The target is the ascorbate-specific PTS system EIIA component from Vallitalea, possibly a single domain of it, with the sequence: MLKDLCKVHDLIRVQVEVDDWEKAVNQGIQLLEAADFVEDGYGHAIIEDTKEHGPYYVICPGVAMPHARPEAGVKANGISIMTLKNPVNFGNPDNDPVHIVISLAATDNVTHLEMMQDVVTMLSSEENINKIKEADTADKILALL

The starting design is a 67-residue minibinder with the sequence: GPSPEQLEREFRAWERAVRARLTPDMTDAEIIDLGAETALEIISPGSMHYLMVPIAQLLLRIAEARR

The predicted pose of the binder on its target:
């Protein structure tokens, strides 16, 4: 699932430069917007949820998985993978700084769990995480999916 | 929406079921598949949005602990 979606829609960006977590979220979601997977307000919904409830989607050291409810503007199922040239603090003391931003848009719980399975599989190895952080091409990340 | 008590009850029921279904020979991928399949069985649709991240976190920890 991940490999096919990412390759076809150019949903992988490596070594992206952003100044803060809001820009990191917006940049990752813009990939999904450009592919017409989400409406313009989806990224804003994630940012507002983060401000209100904290960075609950920073799932493990160095990795954020931004997402919102389908009602916030999901049009189709999509995932983007973005690595940061300089890591960014999201405000999660256990898991900051974030190097990898994996943005999710899912229309239903079955698809959401399938995407979670793919992400967790990719993140199950510290070696894989390090390869993703250091990748200088999208193809190197695709090879790990 | 689900109460905090409902979320905790469902999460713990899910965790118990996953741990009871684990076998010594499972690969990381099999553990993750088991966790997701069990969540679809046990977690109500309304609770899934709130439990997605805790589920993912625990599956990562279980897989790491067994390596």
């Amino acid at each position: 699932m991940l490999k096919d979606l990412c390759k076809v829609h150019d949903l992988i960006r490596v070594q992206v430069e952003v100044d803060d977590w809001e820009k990191a979220v917006n940049q990752g979601i813009q990939l999904l917007e450009a592919a017409d997977f989400v409406e313009d307000g989806y990224g804003h919904a994630i940012i507002e949820d983060t401000k209100e409830h904290g960075p609950y989607y920073v799932i493990c050291p160095g990795v954020a998985m931004p997402h919102a409810r389908p009602e916030a503007g999901v049009k189709a199922n999509g995932i983007s993978i973005m690595t940061l040239k300089n890591p960014v603090n999201f405000g999660n003391p256990d898991n900051d700084p974030v190097h990898i931003v994996i943005s999710l848009a899912a229309t239903d719980n079955v698809t959401h769990l399938e995407m979670m399975q793919d992400v967790v599989t990719m993140l199950s190895s510290e070696e894989n995480i390090n390869k993703i952080k250091e990748a200088d091409t999208a193809d190197k990340i695709l090879a790990l999916l | 929406g689900p109460s905090p008590e409902q979320l905790e009850r469902e999460f713990r029921a899910w965790e118990r079921a996953v741990r009871a279904r684990l076998t010594p020979d499972m690969t990381d991928a099999e553990i993750i598949d088991l966790g997701a399949e069990t969540a679809l069985e046990i977690i109500s649709p309304g609770s899934m949005h709130y439990l997605m991240v805790p589920i993912a976190q625990l599956l990562l920890r279980i897989a790491e602990a067994r390596r």

One side of the target site is helical, running from Asn109 to Ser124 and presenting the nonpolar Leu113, Met116 and Val120 among polar neighbours. The other consists mainly of loops bearing Tyr56, Tyr57, Ile59, His67 and Arg69. The binder meets this surface with its second and third helices and its tail. All structures and outcomes here are computed rather than measured, with each substitution's effect inferred from a prediction of the complex. Each mutant is built on and compared with the running best, initially the starting design.

For the first mutant, methionine 48 to alanine with glutamine 57 to glutamate, the predicted verdict is worse binding. The binder's Met48 lies against the target's Asn109 and Leu113, and its Gln57 hydrogen-bonds to the backbone of the target's Ile59. Alanine removes most of a nonpolar side chain, while glutamate lacks the amide's hydrogen-bond donor. Either could matter, but the mutant cannot be placed reliably on the target.

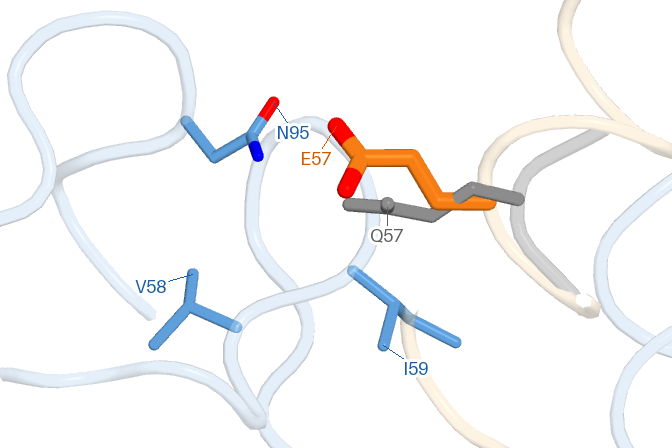
Glutamine 57 to glutamate is shown near the target's Val58, Ile59 and Asn95, with the old side chain gray, the new one orange and target residues blue. Dashes in these pictures mark polar contacts in a single prediction; only those that persist from model to model count as bonds in the text.

After isoleucine 32 to valine and leucine 60 to asparagine, modelled binding moves downward. The binder's Ile32 covers the target's Gln117, Val120 and Thr121, while Leu60 reaches the target's Cys60, Val120, Leu123 and Ser124. No dependable complex emerges, plausibly because shortening one side chain and making the other polar leaves Val120 poorly covered.

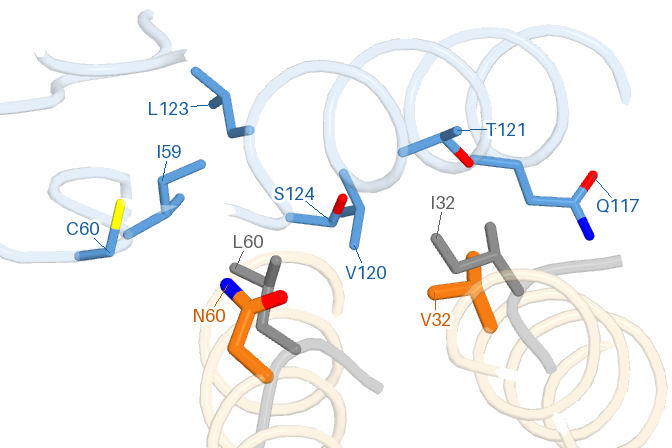
Leucine 60 to asparagine and isoleucine 32 to valine are shown around the target's Val120, Thr121 and Leu123.

The mutant combining proline 45 to arginine with histidine 49 to arginine is predicted to be a weaker binder than the running best. Before the change, the binder's Pro45 backbone hydrogen-bonds to the target's Asn109, and His49 rests against the target's Ala68 and Arg69. The new arrangement is uncertain, though added positive charge near Arg69 could be repulsive, and losing proline could loosen the start of the third helix.

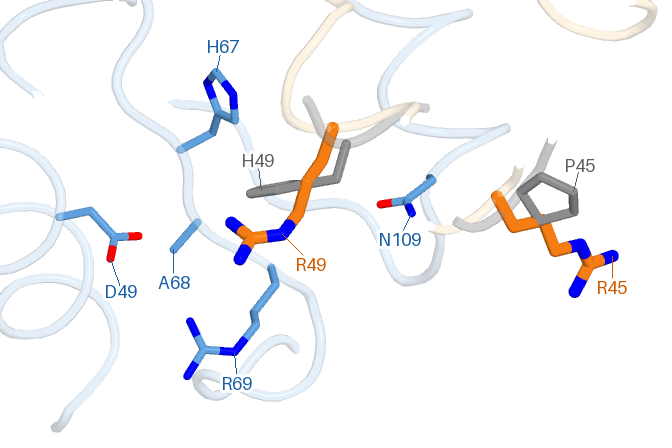
Histidine 49 to arginine and proline 45 to arginine appear with the target's Ala68, Arg69 and Asn109.

Were the binder to take on alanine 36 to valine and leucine 40 to tryptophan, the expected result would be a loss of binding. Its Ala36 sits against the target's Gln117, and its Leu40 against Val110 and Leu113. Both replacements are bulkier and may hold the helices apart, although there is no trustworthy bound structure to confirm this.

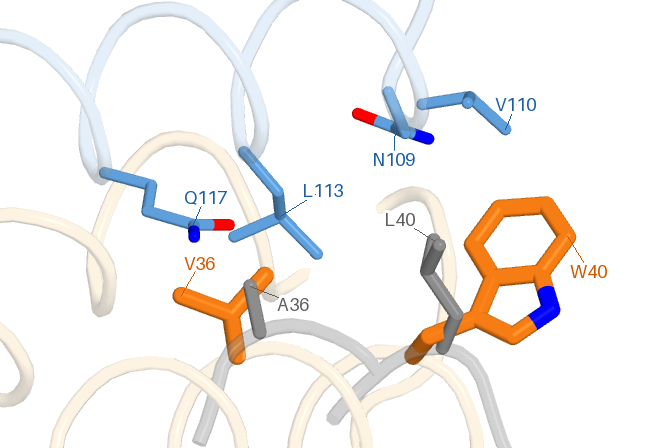
Leucine 40 to tryptophan and alanine 36 to valine are drawn with the target's Val110, Leu113 and Gln117.

With histidine 49 to glutamate and alanine 63 to leucine present, the binder's hold is predicted to tighten greatly. Where histidine only rests against the target's Arg69, glutamate forms a salt bridge with it. Leu63 grazes the target's Val120 and Ser124, which alanine does not steadily reach, and the binder's Leu59 now meets the target's Met116. Charge pairing is an attractive explanation, but the two substitutions are not separated. Both are carried forward in the new running best.

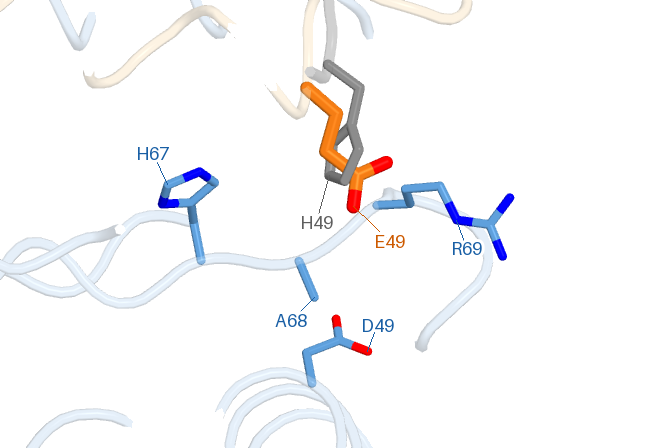
Histidine 49 to glutamate is shown beside the target's His67, Ala68 and Arg69.

For valine 53 to phenylalanine with leucine 59 to tyrosine, the computed verdict is much worse binding. The binder's Val53 nestles among the target's Tyr56, Tyr57 and Ile59, and the binder's Leu59 touches Met116. Aromatic rings may be too large for these places, but the mutant finds no convincing position on the target.

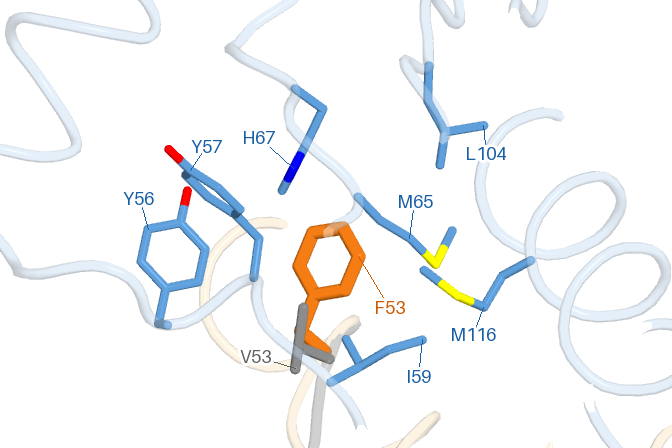
Valine 53 to phenylalanine appears among the target's Tyr56, Tyr57, Ile59 and His67.

Following alanine 39 to methionine and leucine 60 to tryptophan, predicted binding falls sharply. Met39 keeps alanine's contact with the target's Leu113 and adds Asn109, while Trp60 keeps Val120 but exchanges Leu123 for Ser124. The binder's Met52 also reaches Asn109, yet its Asp33 loses a hydrogen bond to Gln117, its Met48 leaves Leu113 and its Leu59 leaves Met116. The extra bulk appears to shift the binder along the target helix.

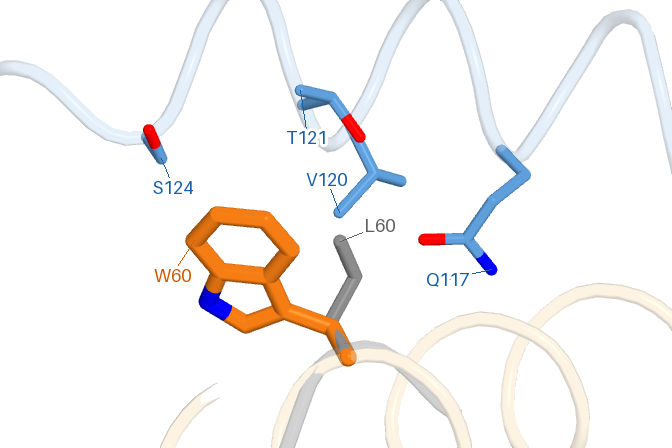
Leucine 60 to tryptophan is shown with the target's Val120 and Ser124, with the old binder laid onto the new pose.

The mutant carrying valine 53 to arginine and arginine 67 to tryptophan is modelled as a far weaker binder than the running best. It puts a long, charged side chain where valine meets the target's Tyr56, Tyr57 and Ile59, and replaces the tail residue that hydrogen-bonds to the backbone of the target's Ser124. Either might be disruptive, and the bound geometry is too uncertain to say which.

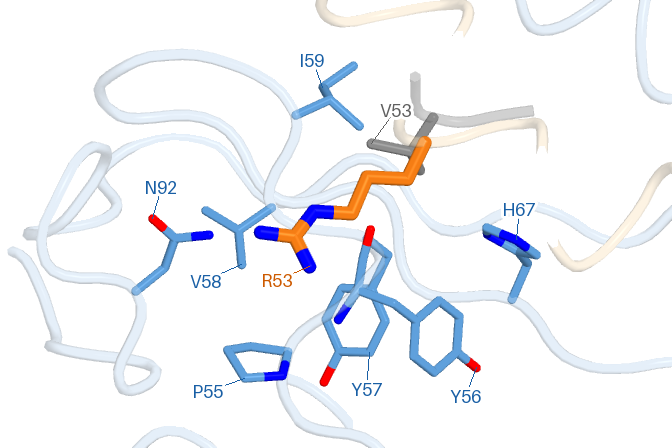
Valine 53 to arginine is drawn near the target's Tyr56, Tyr57 and Ile59.

Introducing methionine 48 to valine and methionine 52 to histidine would, by prediction, cost binding. Val48 retains the contacts with the target's Asn109 and Leu113. His52 hydrogen-bonds to the target's His67 and His112, but abandons Leu113 and Met116, which methionine touches along with His112. Although the binder's Ile55 settles against Met116, the polar bonds apparently do not repay the lost nonpolar contact.

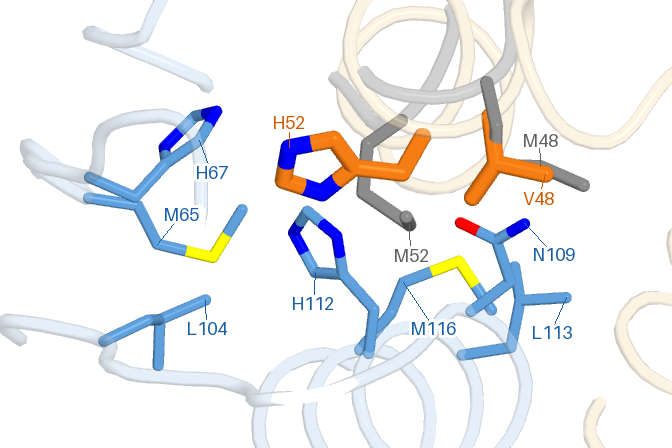
Methionine 52 to histidine and methionine 48 to valine appear with the target's His67, Asn109, His112, Leu113 and Met116.

Given leucine 40 to isoleucine and valine 53 to leucine, the binder's hold is expected to loosen greatly. Ile40 keeps the target's Leu113 but loses Val110, while Leu53 has the same partners as valine. The binder's Ala36 gains Leu113 as its Ala39 and Met48 lose it, and Glu49 no longer lies snugly against the target's Arg69. Even conservative changes of shape thus seem able to unsettle the wider interface.

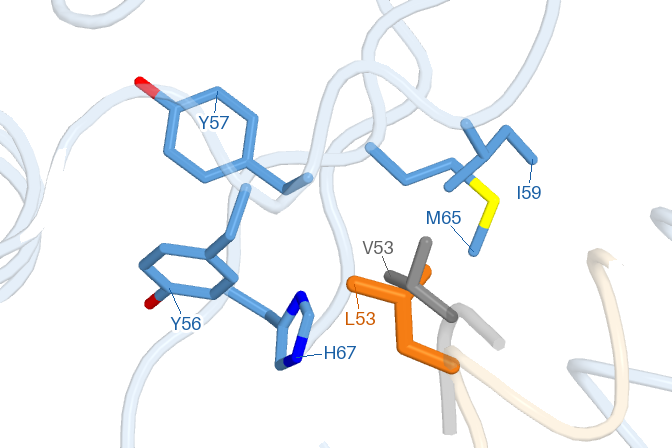
Valine 53 to leucine is shown among the target's Tyr56, Tyr57 and Ile59.

The predicted verdict on methionine 52 to serine with isoleucine 55 to alanine is worse binding. Ser52 hydrogen-bonds to the target's His112 but cannot reach Leu113 or Met116, and Ala55 gives up isoleucine's light touch on Met116. The binder's Leu59 also leaves Met116, and its Ile32 leaves Thr121. New contacts on the loop side, from the binder's Glu49 to the target's His67 and from Tyr50 to the target's His53 and Tyr56, seem not to offset uncovering the helix.

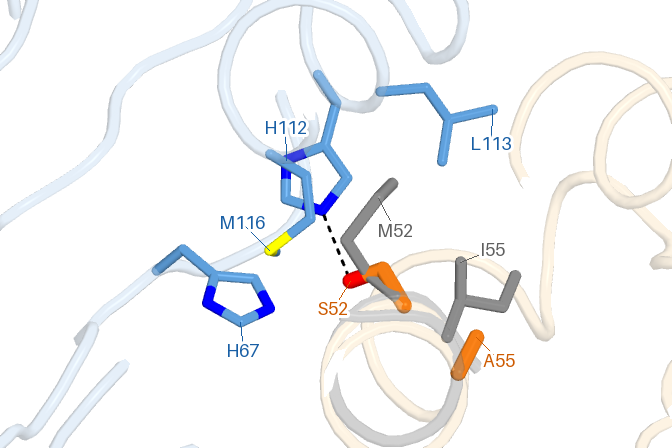
Methionine 52 to serine and isoleucine 55 to alanine are drawn with the target's His112, Leu113 and Met116.

With isoleucine 32 to threonine and valine 53 to methionine, computed binding moves steeply downward. Thr32 keeps the target's Val120 and hydrogen-bonds to Thr121, but loses Gln117. Met53 stays with the target's tyrosines while leaving Ile59 for Met65 and His67. The binder's Asp28 gains a hydrogen bond to Ser124 and its Leu60 reaches the target's Ile59, but its Gln57 loses the bond to the Ile59 backbone, suggesting that the longer methionine disturbs the fit against this loop.

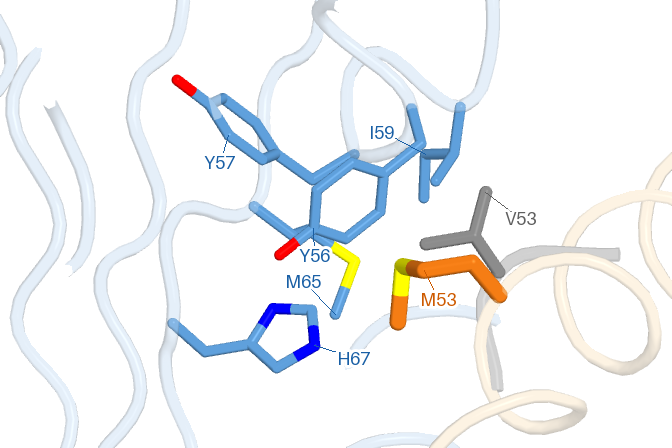
Valine 53 to methionine appears with the target's Tyr56, Tyr57, Ile59, Met65 and His67.

The mutant with methionine 48 to alanine and valine 53 to phenylalanine is predicted to bind far more weakly than the running best. Ala48 keeps the target's Asn109 but loses Leu113, while Phe53 adds the target's His67 to valine's partners. The binder's Ile55 gains Met116, but its Pro45 loses the bond to Asn109, and its Glu49 moves to Pro70 and His112, breaking the Arg69 salt bridge. The ring may be displacing the start of the third helix, though the shortened residue 48 could contribute.

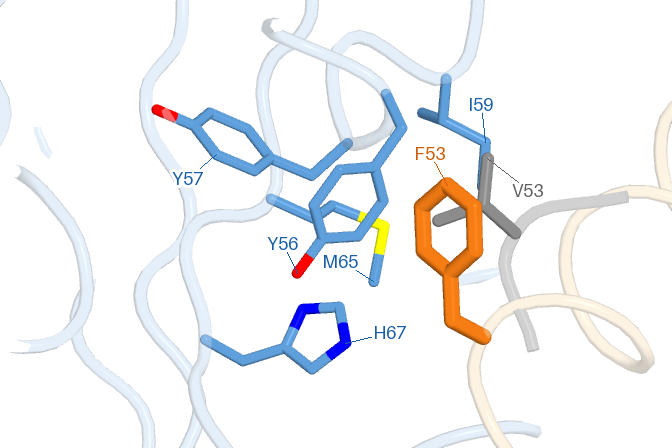
Valine 53 to phenylalanine is drawn beside the target's Tyr56, Tyr57, Ile59 and His67.

If the binder took on aspartate 33 to tyrosine and leucine 60 to isoleucine, predicted binding would decline. Tyr33 only brushes the target's Gln117, to which aspartate hydrogen-bonds. Ile60, branched closer to the backbone than leucine, keeps the target's Val120 but misses Leu123. These losses plausibly outweigh the firmer contact between the binder's Ile55 and Met116.

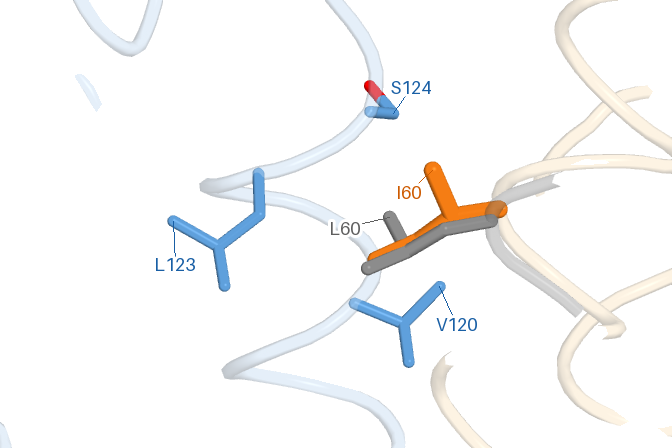
Leucine 60 to isoleucine is shown with the target's Val120, Leu123 and Ser124.

Once methionine 52 to lysine and leucine 60 to methionine are present, the modelled hold loosens markedly. No reliable complex is obtained. Lysine matches methionine's reach but would bring a charge toward the target's Leu113 and Met116, a likely penalty. Methionine at position 60 may also fit Val120 and Leu123 less well than leucine.

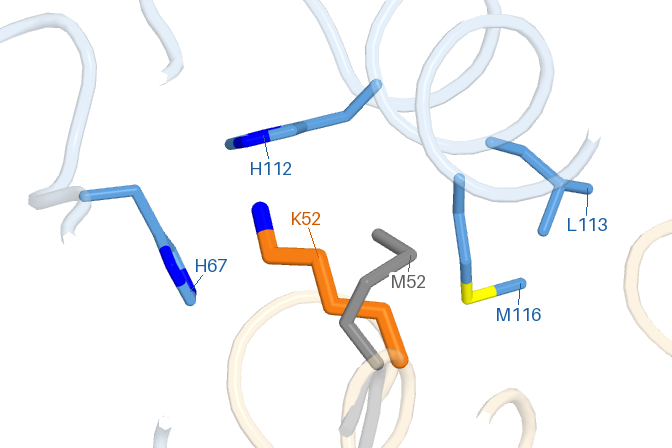
Methionine 52 to lysine appears near the target's His112, Leu113 and Met116.

For glutamate 49 to tyrosine with isoleucine 55 to arginine, the computed verdict is worse binding. Tyr49 spreads over the target's His67, Ala68, Arg69 and His112 and hydrogen-bonds to the Arg69 backbone, but cannot form a salt bridge. Arg55 lies more fully on Met116 than isoleucine does. The binder's Met52 gains the target's His67, while both it and Ala39 lose Leu113. Broader contact seems a poor exchange for the charge pair and the cover on Leu113.

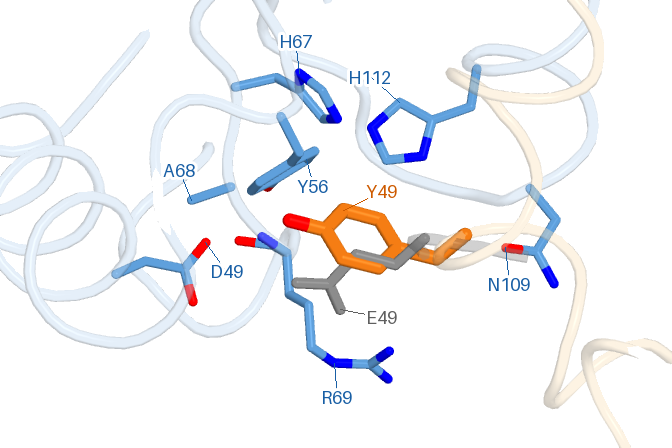
Glutamate 49 to tyrosine is drawn with the target's His67, Ala68, Arg69 and His112.

After isoleucine 32 to serine and methionine 52 to leucine, predicted binding drops a long way. Ser32 loses the target's Val120 and scarcely reaches Gln117 and Thr121, whereas Leu52 keeps all of methionine's partners. The binder's Ile55 gains Met116, its Gln57 bonds to the backbone of the target's Val58, and its Glu49 approaches the like-charged Glu71. The contacts point toward the loss of isoleucine's nonpolar bulk, without clearing leucine.

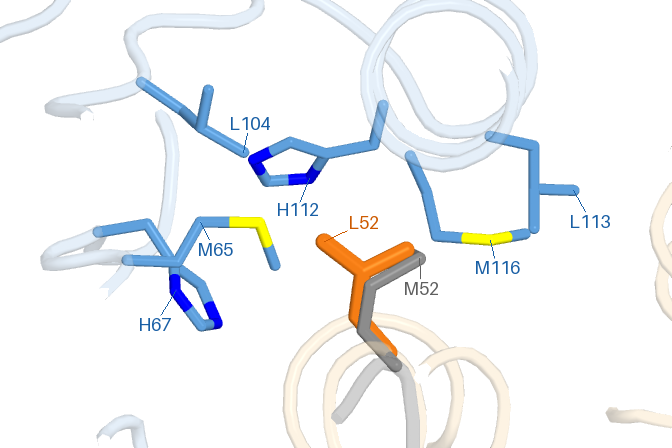
Methionine 52 to leucine is shown with the target's His112, Leu113 and Met116.

The mutant bearing isoleucine 42 to valine and arginine 67 to lysine is predicted to be a stronger binder than the running best. Neither residue at position 42 steadily touches the target, and lysine preserves arginine's hydrogen bond to the backbone of the target's Ser124. The binder's Ile55 gains Met116, but it also does so in several weaker mutants, so the contacts do not explain the gain. Both substitutions are carried forward.

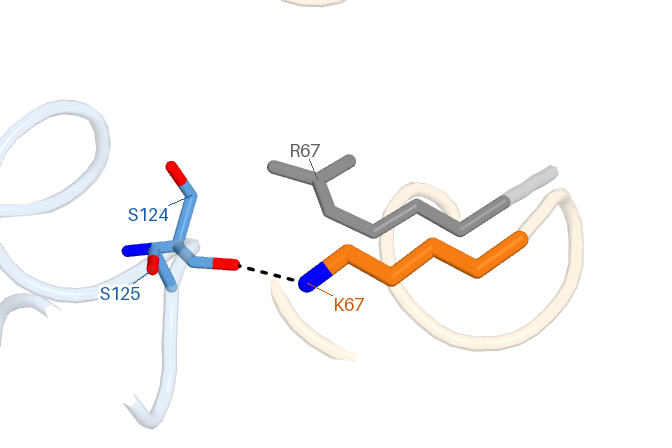
Arginine 67 to lysine appears beside the target's Ser124 and Ser125.

This mutant is the overall best, with a confidently modelled interface and far better predicted binding than the starting design. It carries Val42, Glu49, Leu63 and Lys67, and its sequence is: GPSPEQLEREFRAWERAVRARLTPDMTDAEIIDLGAETALEVISPGSMEYLMVPIAQLLLRILEARK

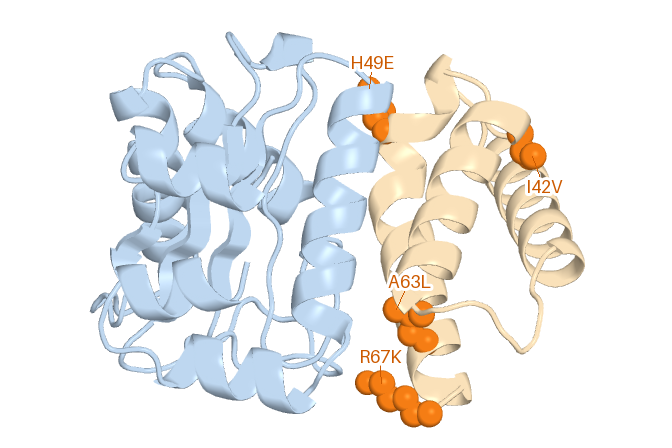
The whole final complex is shown with the target pale blue, the binder pale orange and the side chains that differ from the start as orange spheres.

The predictions favor a binder that covers the target helix with closely fitted nonpolar side chains, though the paired substitutions leave each positional preference an inference. The binder's Ala39, Leu40, Met48 and Met52 cover the target's Leu113; its Met52, Ile55, Ala56 and Leu59 surround Met116; and its Ile32 and Leu60 enclose Val120, with Leu60 also reaching Leu123. Toward the target's Tyr56 and Ile59, position 53 appears to need the compact valine, since every mutant with a larger residue there fares much worse.

Around this core, the predictions favor glutamate at position 49 opposite the target's Arg69, despite the nearby Glu71, together with leucine at 63. They also favor keeping the hydrogen bonds from the binder's Asp33 to Gln117, its Pro45 backbone to Asn109, its Gln57 to the Ile59 backbone and its Lys67 to the Ser124 backbone, with lysine accompanied by valine at 42. They disfavor small or polar replacements at binder positions 32, 52 and 60, added bulk at 36, 39, 40, 53 and 60, and positive charge facing Arg69, even where a substitution offers a new hydrogen bond or a broader contact.